# Reading an antibody interface with HspR, edit by edit

Our starting design is an antibody Fv with no settled seat on its target, the putative heat shock protein HspR from the Terrabacteria group. Every structure and outcome we will look at is computed rather than measured.

The target sequence: MNRPAATEPWFSIGVVARMVNLHPQTLRLYERVGLIAPARSPGNVRLYSESDVERLHKICRLTDELGVNLAAVEVIMRLTDTIEQLQREIETMKAMCEEWKRPGRSGEVTPNTGEEAQ

The starting design: VH: QVQLVESGGGVVRPGRSLRLSCAASGFTFSDNGMNWVRQAPGKGLEWVAYIVPSGSNRYYRDSVKGRFTISRDDSKNTLYLQMNSLRTEDTAVYYCARGEEGYDENEHSYDIMDVWGLGTTVTVSS VL: DIVMTQSPLSLSVTPGEPASISCRSSQSLLDDDGLNFLDWYLQKPGHSPQLLIYLASNRYSGVPDRFSGSGSGTEYTLKISRVEAEDVGVYYCMQRVGIPYTFGQGTKLEIK

The two are predicted to dock like this:
């Protein structure tokens, strides 16, 4: 069957804890301090997406491979999120600028707007 | 039947080392995180260490960090506790305990210590 | 570390009578989703601990229904509706809202 979209919540906390090699209470701690934000089912059960798992792997790399303490991880992840947001805004602004630079689009495709006043 | 059996306890002098083993049977050992919990003579229970199912992450109480190492060998279904630089206050019965794996969406069933071993006694005295 | 305080530390009960054991924590054990991370264990004489109640109020498999747990936040209670001879031992509460896990001092239950 087709895999769910990367942002679709799918995995329980126990499954994710095993996938990322963390104690489930560490995952709860990460949520409390704002490092991750899993979705909730109608029964208020945490459900993690593949994107959440990818984020957890990044956190684990910072803690395990680079020795970054949790407070610093929180700052790094927040700055990374901000950078990504700003990059998206820049791409939106570039697209708007390209739209404004398209010369004569209305006049070129419009059969007779100004001429018809005629 | 799910069973945990500890071994490796003994009498040693302060500063020496011991390695405890916990043989697991009756369940898929590799699916579970594992704990060590100790009980000093006439005292209550004290959590010591935890290891995740993969073995790659380990957690310790502060008083044993740097001296004790929890590890696992899934090919032998065995949990270990390497205890270095032993002190008299480490004297206790040591239990291994399974962290229960959950299979449902209800997260509150995870990591409970549902099965405990019989205990092995460590005595550190001069 | 979260400090767990049990009372009473010792309890003598006539068979068939109820018993109640309290556990107080130095910090709330209540998670954001309304779960109380407090478990109860019984250690019978000469045996290793056995799980009775998890998440404050859920009986573990095989535990008789005369055992019940309640409480929230920082105060929790284990109740035995009718004490039987097999209930003798030391009862421990344990928090698992945070690592390291910590236990109360234990409550010794005896039969009069």
């Amino acid at each position: 069957m087709n895999r769910p979209a990367a942002t679709e919540p799918w995995f329980s906390i126990g499954v994710v804890a095993r996938m990322v090699n963390l104690h489930p209470q560490t995952l709860r701690l990460y949520e409390r301090v704002g490092l991750i934000a899993p979705a909730r089912s109608p029964g208020n059960v945490r459900l993690y997406s593949e994107s959440d798992v990818e984020r957890l792997h990044k956190i684990c790399r910072l803690t395990d491979e680079l020795g970054v303490n949790l407070a610093a991880v929180e700052v790094i992840m927040r700055l990374t999120d901000t950078i990504e947001q700003l990059q998206r805004e820049i791409e939106t602004m570039k697209a708007m600028c390209e739209e404004w630079k398209r010369p004569g689009r209305s006049g070129e495709v419009t059969p007779n707007t100004g001429e018809e006043a005629q | 039947q799910v069973q945990l059996v500890e071994s490796g306890g003994g009498v040693v002098r302060p500063g020496r080392s011991l390695r405890l083993s916990c043989a697991a049977s009756g369940f898929t050992f590799s699916d579970n995180g594992m704990n060590w919990v100790r009980q000093a003579p006439g005292k209550g229970l004290e959590w010591v260490a935890y290891i995740v199912p993969s073995g790659s992450n380990r957690y310790y109480r502060d008083s044993v960090k740097g001296r004790f190492t929890i590890s696992r060998d899934d090919s032998k279904n065995t949990l270990y506790l390497q205890m270095n630089s032993l002190r008299t206050e480490d004297t206790a019965v040591y239990y291994c305990a399974r962290g229960e794996e959950g299979y449902d969406e209800n997260e509150h069933s995870y990591d409970i210590m549902d099965v405990w071993g019989l205990g092995t006694t460590v005595t550190v005295s001069s | 570390d979260i400090v767990m305080t049990q009372s009473p530390l010792s309890l003598s009960v006539t068979p068939g009578e109820p018993a109640s054991i309290s556990c107080r924590s130095s910090q709330s054990l209540l998670d954001d989703d309304g779960l109380n991370f407090l478990d109860w264990y019984l250690q019978k004489p000469g045996h290793s601990p056995q799980l009775l109640i998890y998440l404050a109020s859920n009986r573990y498999s095989g535990v008789p229904d005369r055992f019940s747990g309640s409480g929230s936040g920082t105060e929790y209670t284990l109740k035995i509706s009718r004490v039987e001879a097999e209930d003798v031992g030391v009862y421990y509460c344990m928090q698992r809202v945070g690592i390291p896990y910590t236990f109360g001092q234990g409550t010794k239950l005896e039969i009069k």

Numbering runs sequentially along each chain, without any antibody convention. Each variant is built from the best design so far, the template, and compared with it.

## 1. Heavy-chain Pro53Trp/Tyr110Ile

We begin in CDR-H2 and CDR-H3, where neither old residue has contacts we can trust. Predicted binding is weaker. This variant also lacks a reliable placement, so contacts cannot tell us why.

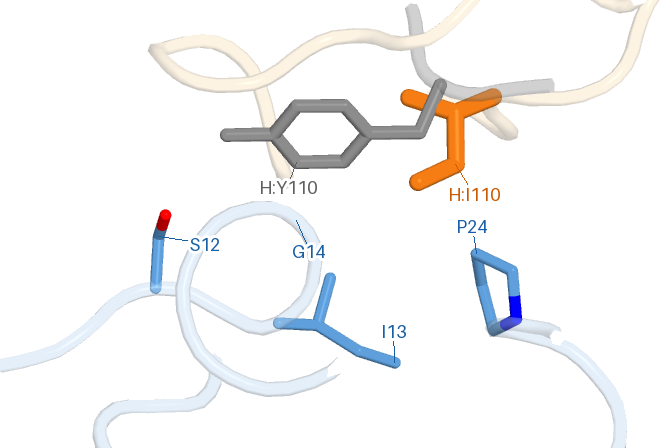
Heavy-chain Tyr110Ile, with the old side chain gray, the new one orange, and target Ser12, Ile13, Gly14 and Pro24 blue. Here and below, any dashes link polar atoms that lie close in one sampled model; a bond that most other predictions lack is treated as absent in the text.

## 2. Light-chain Ile99Asn

A hydrophobic CDR-L3 residue, with no assignable partner, becomes polar. The variant scores below the template. Its placement remains uncertain, leaving the loss unexplained.

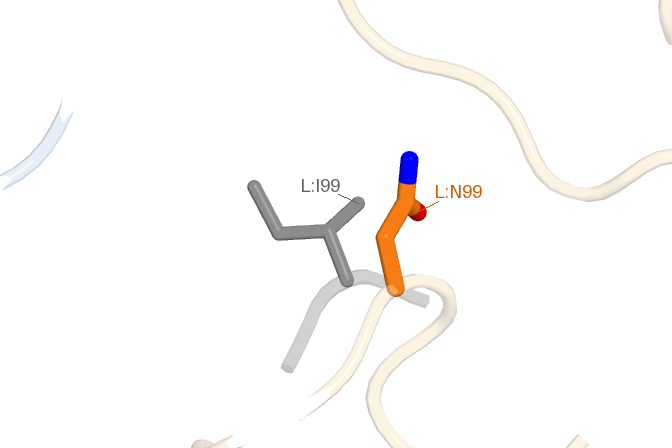
Light-chain Ile99Asn, with the old binder laid onto the new pose.

## 3. Light-chain Arg96Ser

Also in CDR-L3, a long, positive side chain with no assignable contacts becomes small and neutral. Predicted binding is far stronger, and this becomes the template.

The Fv now sits in a definite position, with a backbone hydrogen bond from light-chain Ser96 to target Gln25. Since that bond needs no serine side chain, the benefit probably comes from removing arginine, which may crowd the site or repel its many arginines.

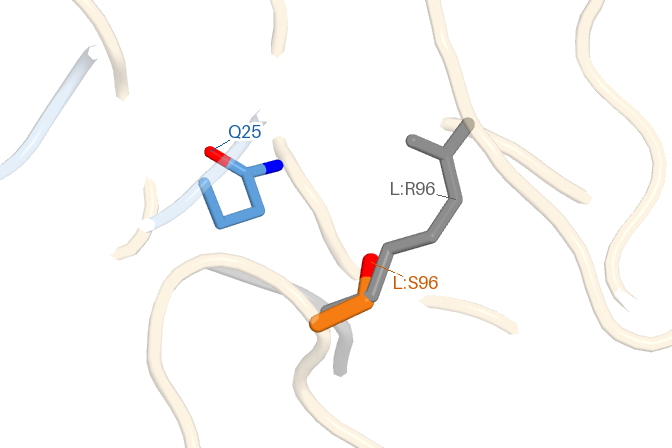
Light-chain Arg96Ser beside target Gln25.

## 4. Heavy-chain Ser54Arg/His108Gly

Ser54, in CDR-H2, hydrogen-bonds to target Asn21. His108, in CDR-H3, bonds to the backbone of target Gly43 and rests against target Val45. The pair scores far below the template, and the defined placement disappears. Both edits remove contacting side chains, so this variant alone cannot divide the blame.

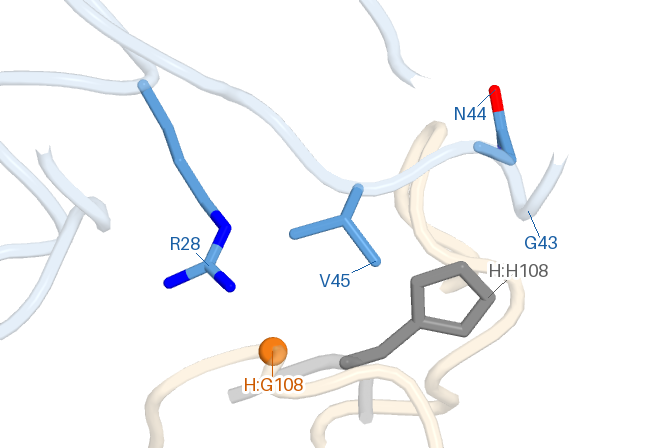
Heavy-chain His108Gly with target Arg28, Gly43, Asn44 and Val45.

## 5. Light-chain Ile99Val

In the template, Ile99 lies against target His23, and valine shortens it by one carbon. Predicted affinity is far lower. No dependable pose remains. Isoleucine's reach may matter, although that contact hardly explains so large a loss.

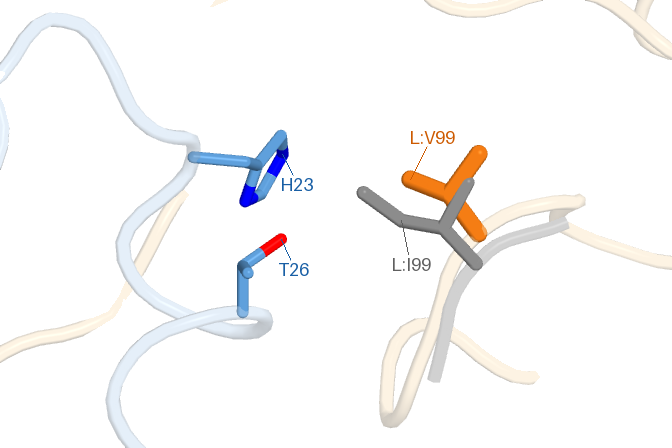
Light-chain Ile99Val near target His23 and Thr26.

## 6. Heavy-chain Val52Ile / light-chain Phe37Leu

Val52, in CDR-H2, nestles against target Asn21 and Leu22, while Phe37, in CDR-L1, meets target Gln25 and Arg28. Together, the edits make predicted binding much weaker, and the placement becomes uncertain. Extra bulk at the first position or the missing ring at the second could be responsible.

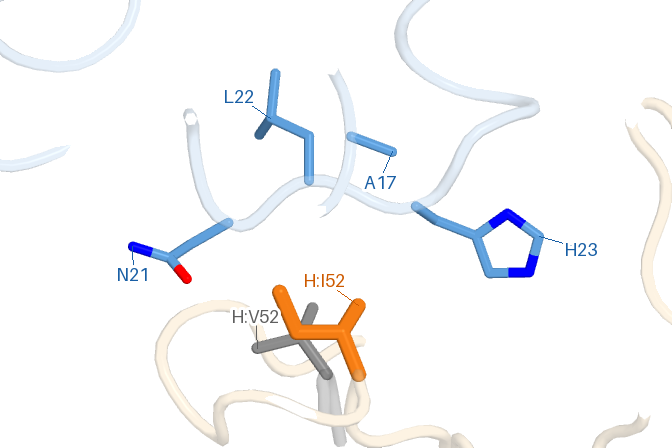
Heavy-chain Val52Ile laid onto the earlier design's pose, with target Ala17, Asn21, Leu22 and His23.

## 7. Heavy-chain Ser54Arg

Now the serine that bonds to target Asn21 changes alone. This scores far below the template, again without a settled pose. Arginine here is therefore enough for a large loss, probably because it puts bulk and positive charge near target Arg18. The separate cost of heavy-chain His108Gly remains unknown.

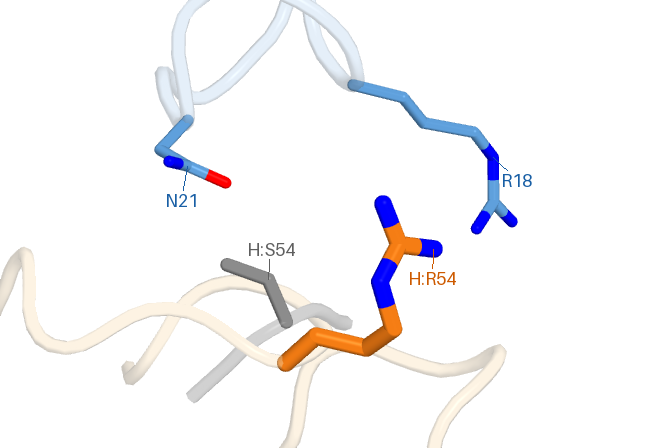
Heavy-chain Ser54Arg with target Arg18 and Asn21.

## 8. Light-chain Val97Tyr

Val97, in CDR-L3, only grazes target Gln25 and Arg32. With tyrosine, predicted affinity is higher, and we carry the edit forward.

Tyr97 makes a backbone hydrogen bond to target Gln25, and both lies against and hydrogen-bonds to target Arg32. A broad ring with a polar tip suits arginine, which plausibly explains the gain.

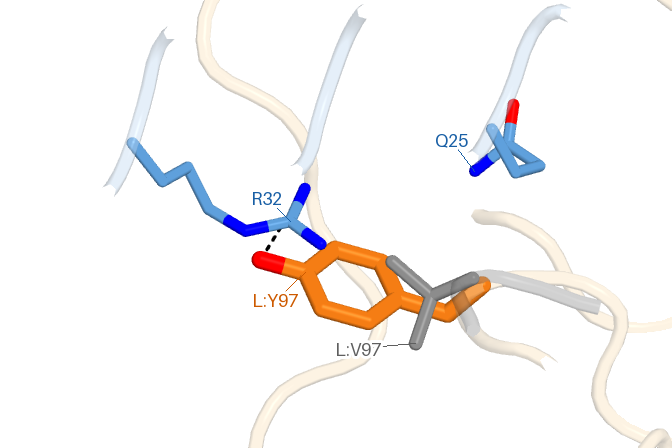
Light-chain Val97Tyr with target Gln25 and Arg32.

## 9. Heavy-chain Tyr50Asn / light-chain Tyr97Ala

Heavy-chain Tyr50, in CDR-H2, leans on target His23, and light-chain Tyr97 holds target Gln25 and Arg32. Predicted binding is far weaker with these smaller residues. The Fv can no longer be placed reliably. Lost aromatic packing is a likely cause, but we cannot say which ring matters more.

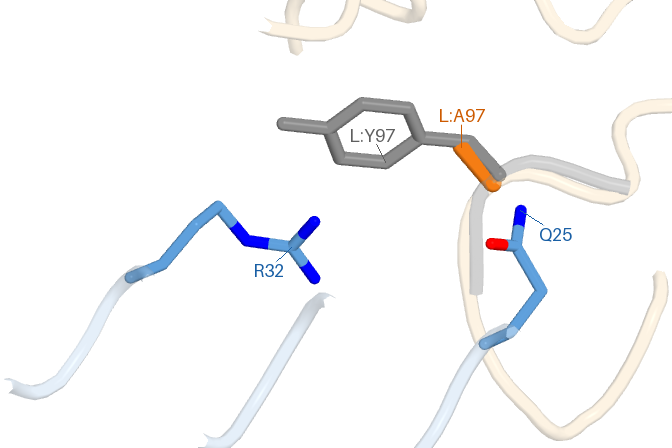
Light-chain Tyr97Ala with target Gln25 and Arg32.

## 10. Heavy-chain Glu107Gly

This CDR-H3 glutamate just brushes target Val45. The variant scores about level with the template, which we keep. Glycine makes the same faint contact, suggesting that the side chain contributes little.

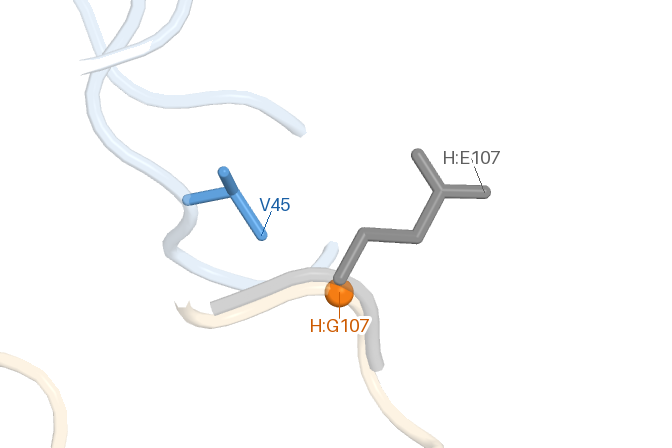
Heavy-chain Glu107Gly beside target Val45.

## 11. Heavy-chain Ser109Tyr/Asp111Glu

Further along CDR-H3, Ser109 makes a backbone hydrogen bond to target Arg28, and Asp111 skims target His23. The pair scores above the template, and both edits go forward.

Tyr109 keeps the backbone bond and covers target Ile13, Gly14 and Pro24. Glu111 has only glancing contact with target His23 and Pro24, while light-chain Tyr101 now rests against that histidine. Covering the nonpolar patch is an appealing explanation, but neither edit is isolated here.

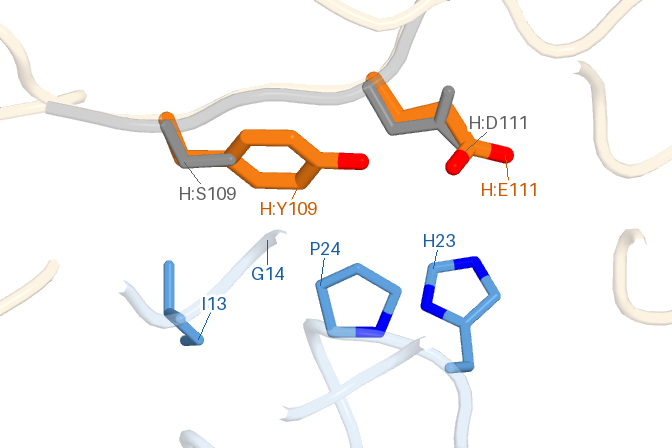
Heavy-chain Ser109Tyr/Asp111Glu with target Ile13, Gly14, His23 and Pro24.

## 12. Heavy-chain Ser54Gly/Tyr59His

Back in CDR-H2, Ser54 bonds to target Asn21. Tyr59 presses against target His23 and hydrogen-bonds to its backbone and to target Thr26. Predicted affinity comes out lower.

Gly54 has no steady partner, and His59 scarcely reaches the tyrosine's old ones. Heavy-chain Ser56 gains contact with target Asn21, apparently too little to offset the lost bonds.

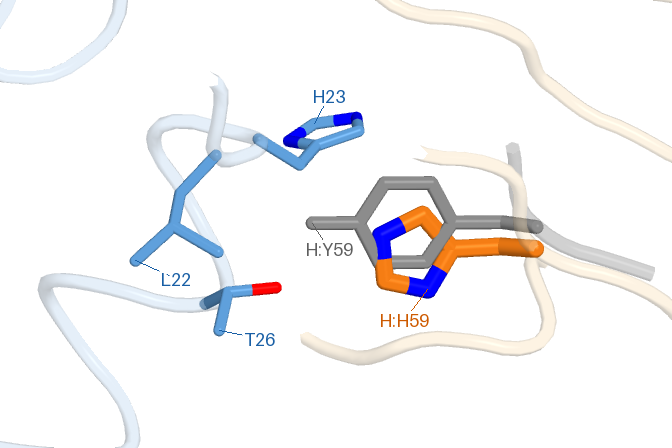
Heavy-chain Tyr59His with target Leu22, His23 and Thr26.

## 13. Light-chain Asp33Asn/Tyr101Phe

Asp33, in CDR-L1, forms salt bridges with target Arg28 and Arg46. Tyr101, in CDR-L3, lies against and hydrogen-bonds to target His23. We get weaker predicted binding.

Asn33 loses the bridges, and Phe101 keeps the packing without the bond. Light-chain Asp32 picks up bridges to target Arg40 and Arg46, but light-chain Asp31 loses its packing against target Arg28 and its bridge to target Arg32. The missing charge, the missing hydroxyl or both may account for the decline.

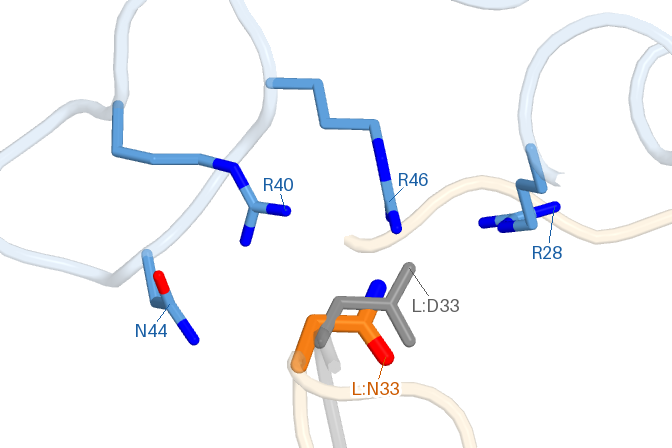
Light-chain Asp33Asn among target Arg28, Arg40, Asn44 and Arg46.

## 14. Heavy-chain Tyr109Leu / light-chain Ser96Gly

Heavy-chain Tyr109 covers the nonpolar patch and bonds to target Arg28, while light-chain Ser96 bonds to target Gln25. Predicted affinity is essentially unchanged, so the template stays.

Both backbone bonds survive, and leucine still covers target Ile13 and Pro24. At target His23, heavy-chain Glu111 gains a hydrogen bond as light-chain Tyr101 loses its packing. Each replacement seems to do the old job, though opposing effects could be cancelling.

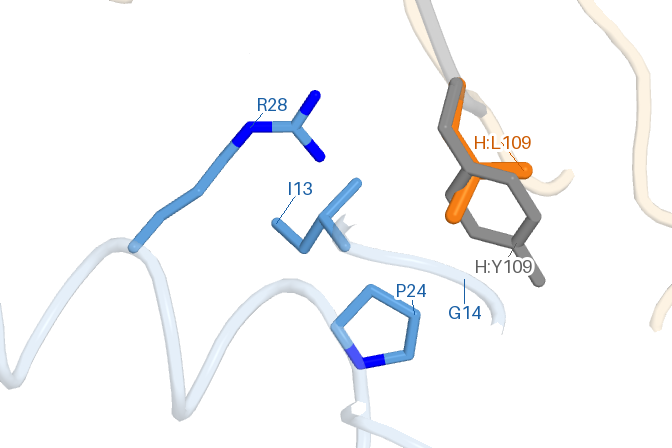
Heavy-chain Tyr109Leu with target Ile13, Gly14, Pro24 and Arg28.

## 15. Light-chain Phe37Leu

This time the ring against target Gln25 and Arg28 is replaced on its own. The result scores below the template.

Leucine keeps only the arginine contact. Light-chain Tyr97 shifts its backbone bond from target Gln25 to Arg32, and light-chain Ile99 comes against that glutamine. The flat ring may help hold this region in register.

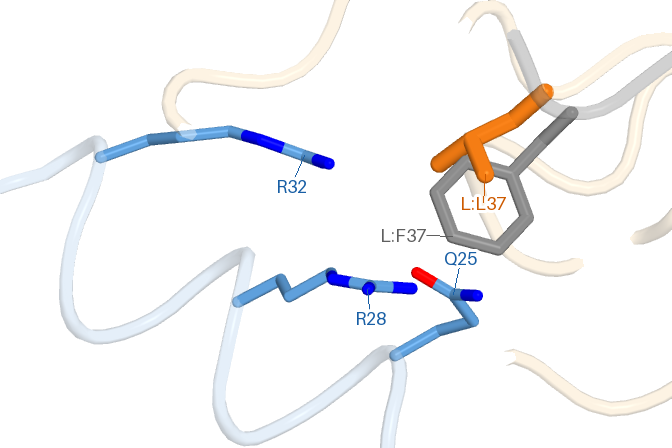
Light-chain Phe37Leu with target Gln25, Arg28 and Arg32.

## 16. Heavy-chain Tyr109Lys

Lysine replaces the tyrosine covering target Ile13, Gly14 and Pro24. Predicted binding is far weaker.

Yet lysine keeps those contacts and the backbone bond to target Arg28. Light-chain Tyr101 loses packing against target His23, and light-chain Asp33 gains a bridge to target Arg40. Contacts alone do not explain the drop. Since leucine seems tolerated, the likely trouble is positive charge on a nonpolar patch near arginines.

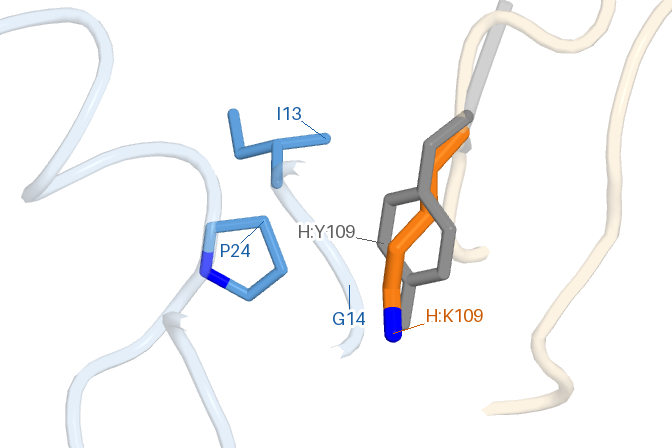
Heavy-chain Tyr109Lys with target Ile13, Gly14 and Pro24.

## 17. Heavy-chain Ser54Gly / light-chain Ile99Thr

These edits replace the serine bonded to target Asn21 and the isoleucine against target His23. The variant has lower predicted affinity.

Glycine has no lasting contact, although heavy-chain Ser56 again settles against target Asn21, and threonine only grazes the histidine. Either loss could contribute.

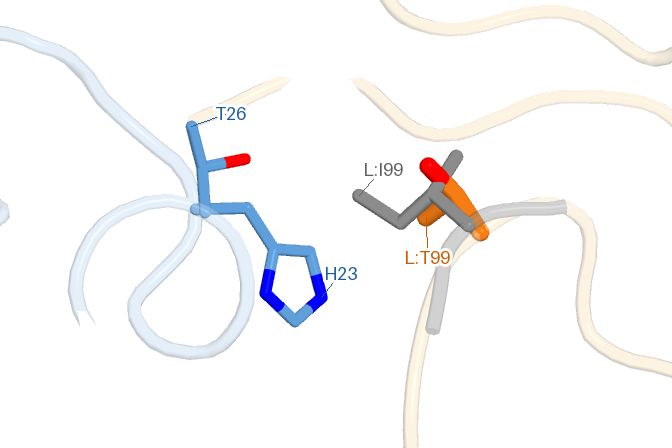
Light-chain Ile99Thr near target His23 and Thr26.

## What HspR wants from a binder

Variant 11 is the best overall, scoring far above the start with a confidently predicted interface. It carries heavy-chain Ser109Tyr/Asp111Glu and light-chain Arg96Ser/Val97Tyr.

Its sequence: VH: QVQLVESGGGVVRPGRSLRLSCAASGFTFSDNGMNWVRQAPGKGLEWVAYIVPSGSNRYYRDSVKGRFTISRDDSKNTLYLQMNSLRTEDTAVYYCARGEEGYDENEHYYEIMDVWGLGTTVTVSS VL: DIVMTQSPLSLSVTPGEPASISCRSSQSLLDDDGLNFLDWYLQKPGHSPQLLIYLASNRYSGVPDRFSGSGSGTEYTLKISRVEAEDVGVYYCMQSYGIPYTFGQGTKLEIK

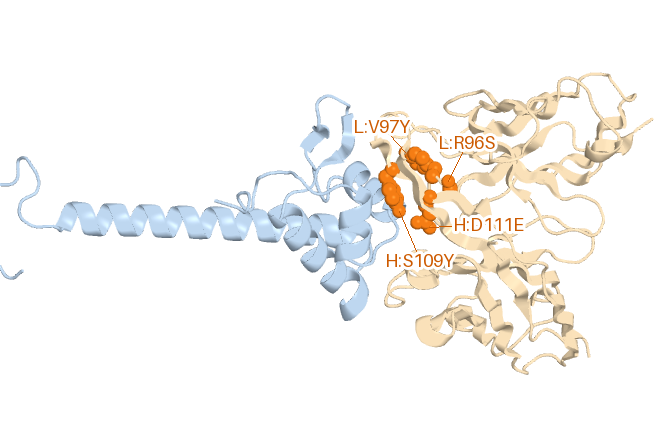
The final complex, with the target pale blue, the binder pale orange and the side chains that differ from the start as orange spheres.

First, the predictions favor acidic residues facing the target's arginines. Light-chain Asp31 and Asp33 bridge to target Arg28 and Arg46, the former also reaches target Arg32, and heavy-chain Glu101 pairs with target Arg18.

Second, they favor rings and hydrophobic bulk across the middle. Heavy-chain Tyr50 and Tyr59 and light-chain Ile99 and Tyr101 surround target His23. Light-chain Phe37 and Tyr97 together engage target Gln25, Arg28 and Arg32. At heavy-chain position 109, tyrosine, or probably leucine, suits target Ile13 and Pro24.

Third, they favor small residues at light-chain position 96 and heavy-chain position 54, where serine can bond to target Asn21. Several of these preferences rest on paired edits or modelled contacts alone.

Finally, they argue against shortening light-chain Ile99, removing the ring of light-chain Phe37, or placing a long, positive side chain at heavy-chain position 54 or 109 or light-chain position 96.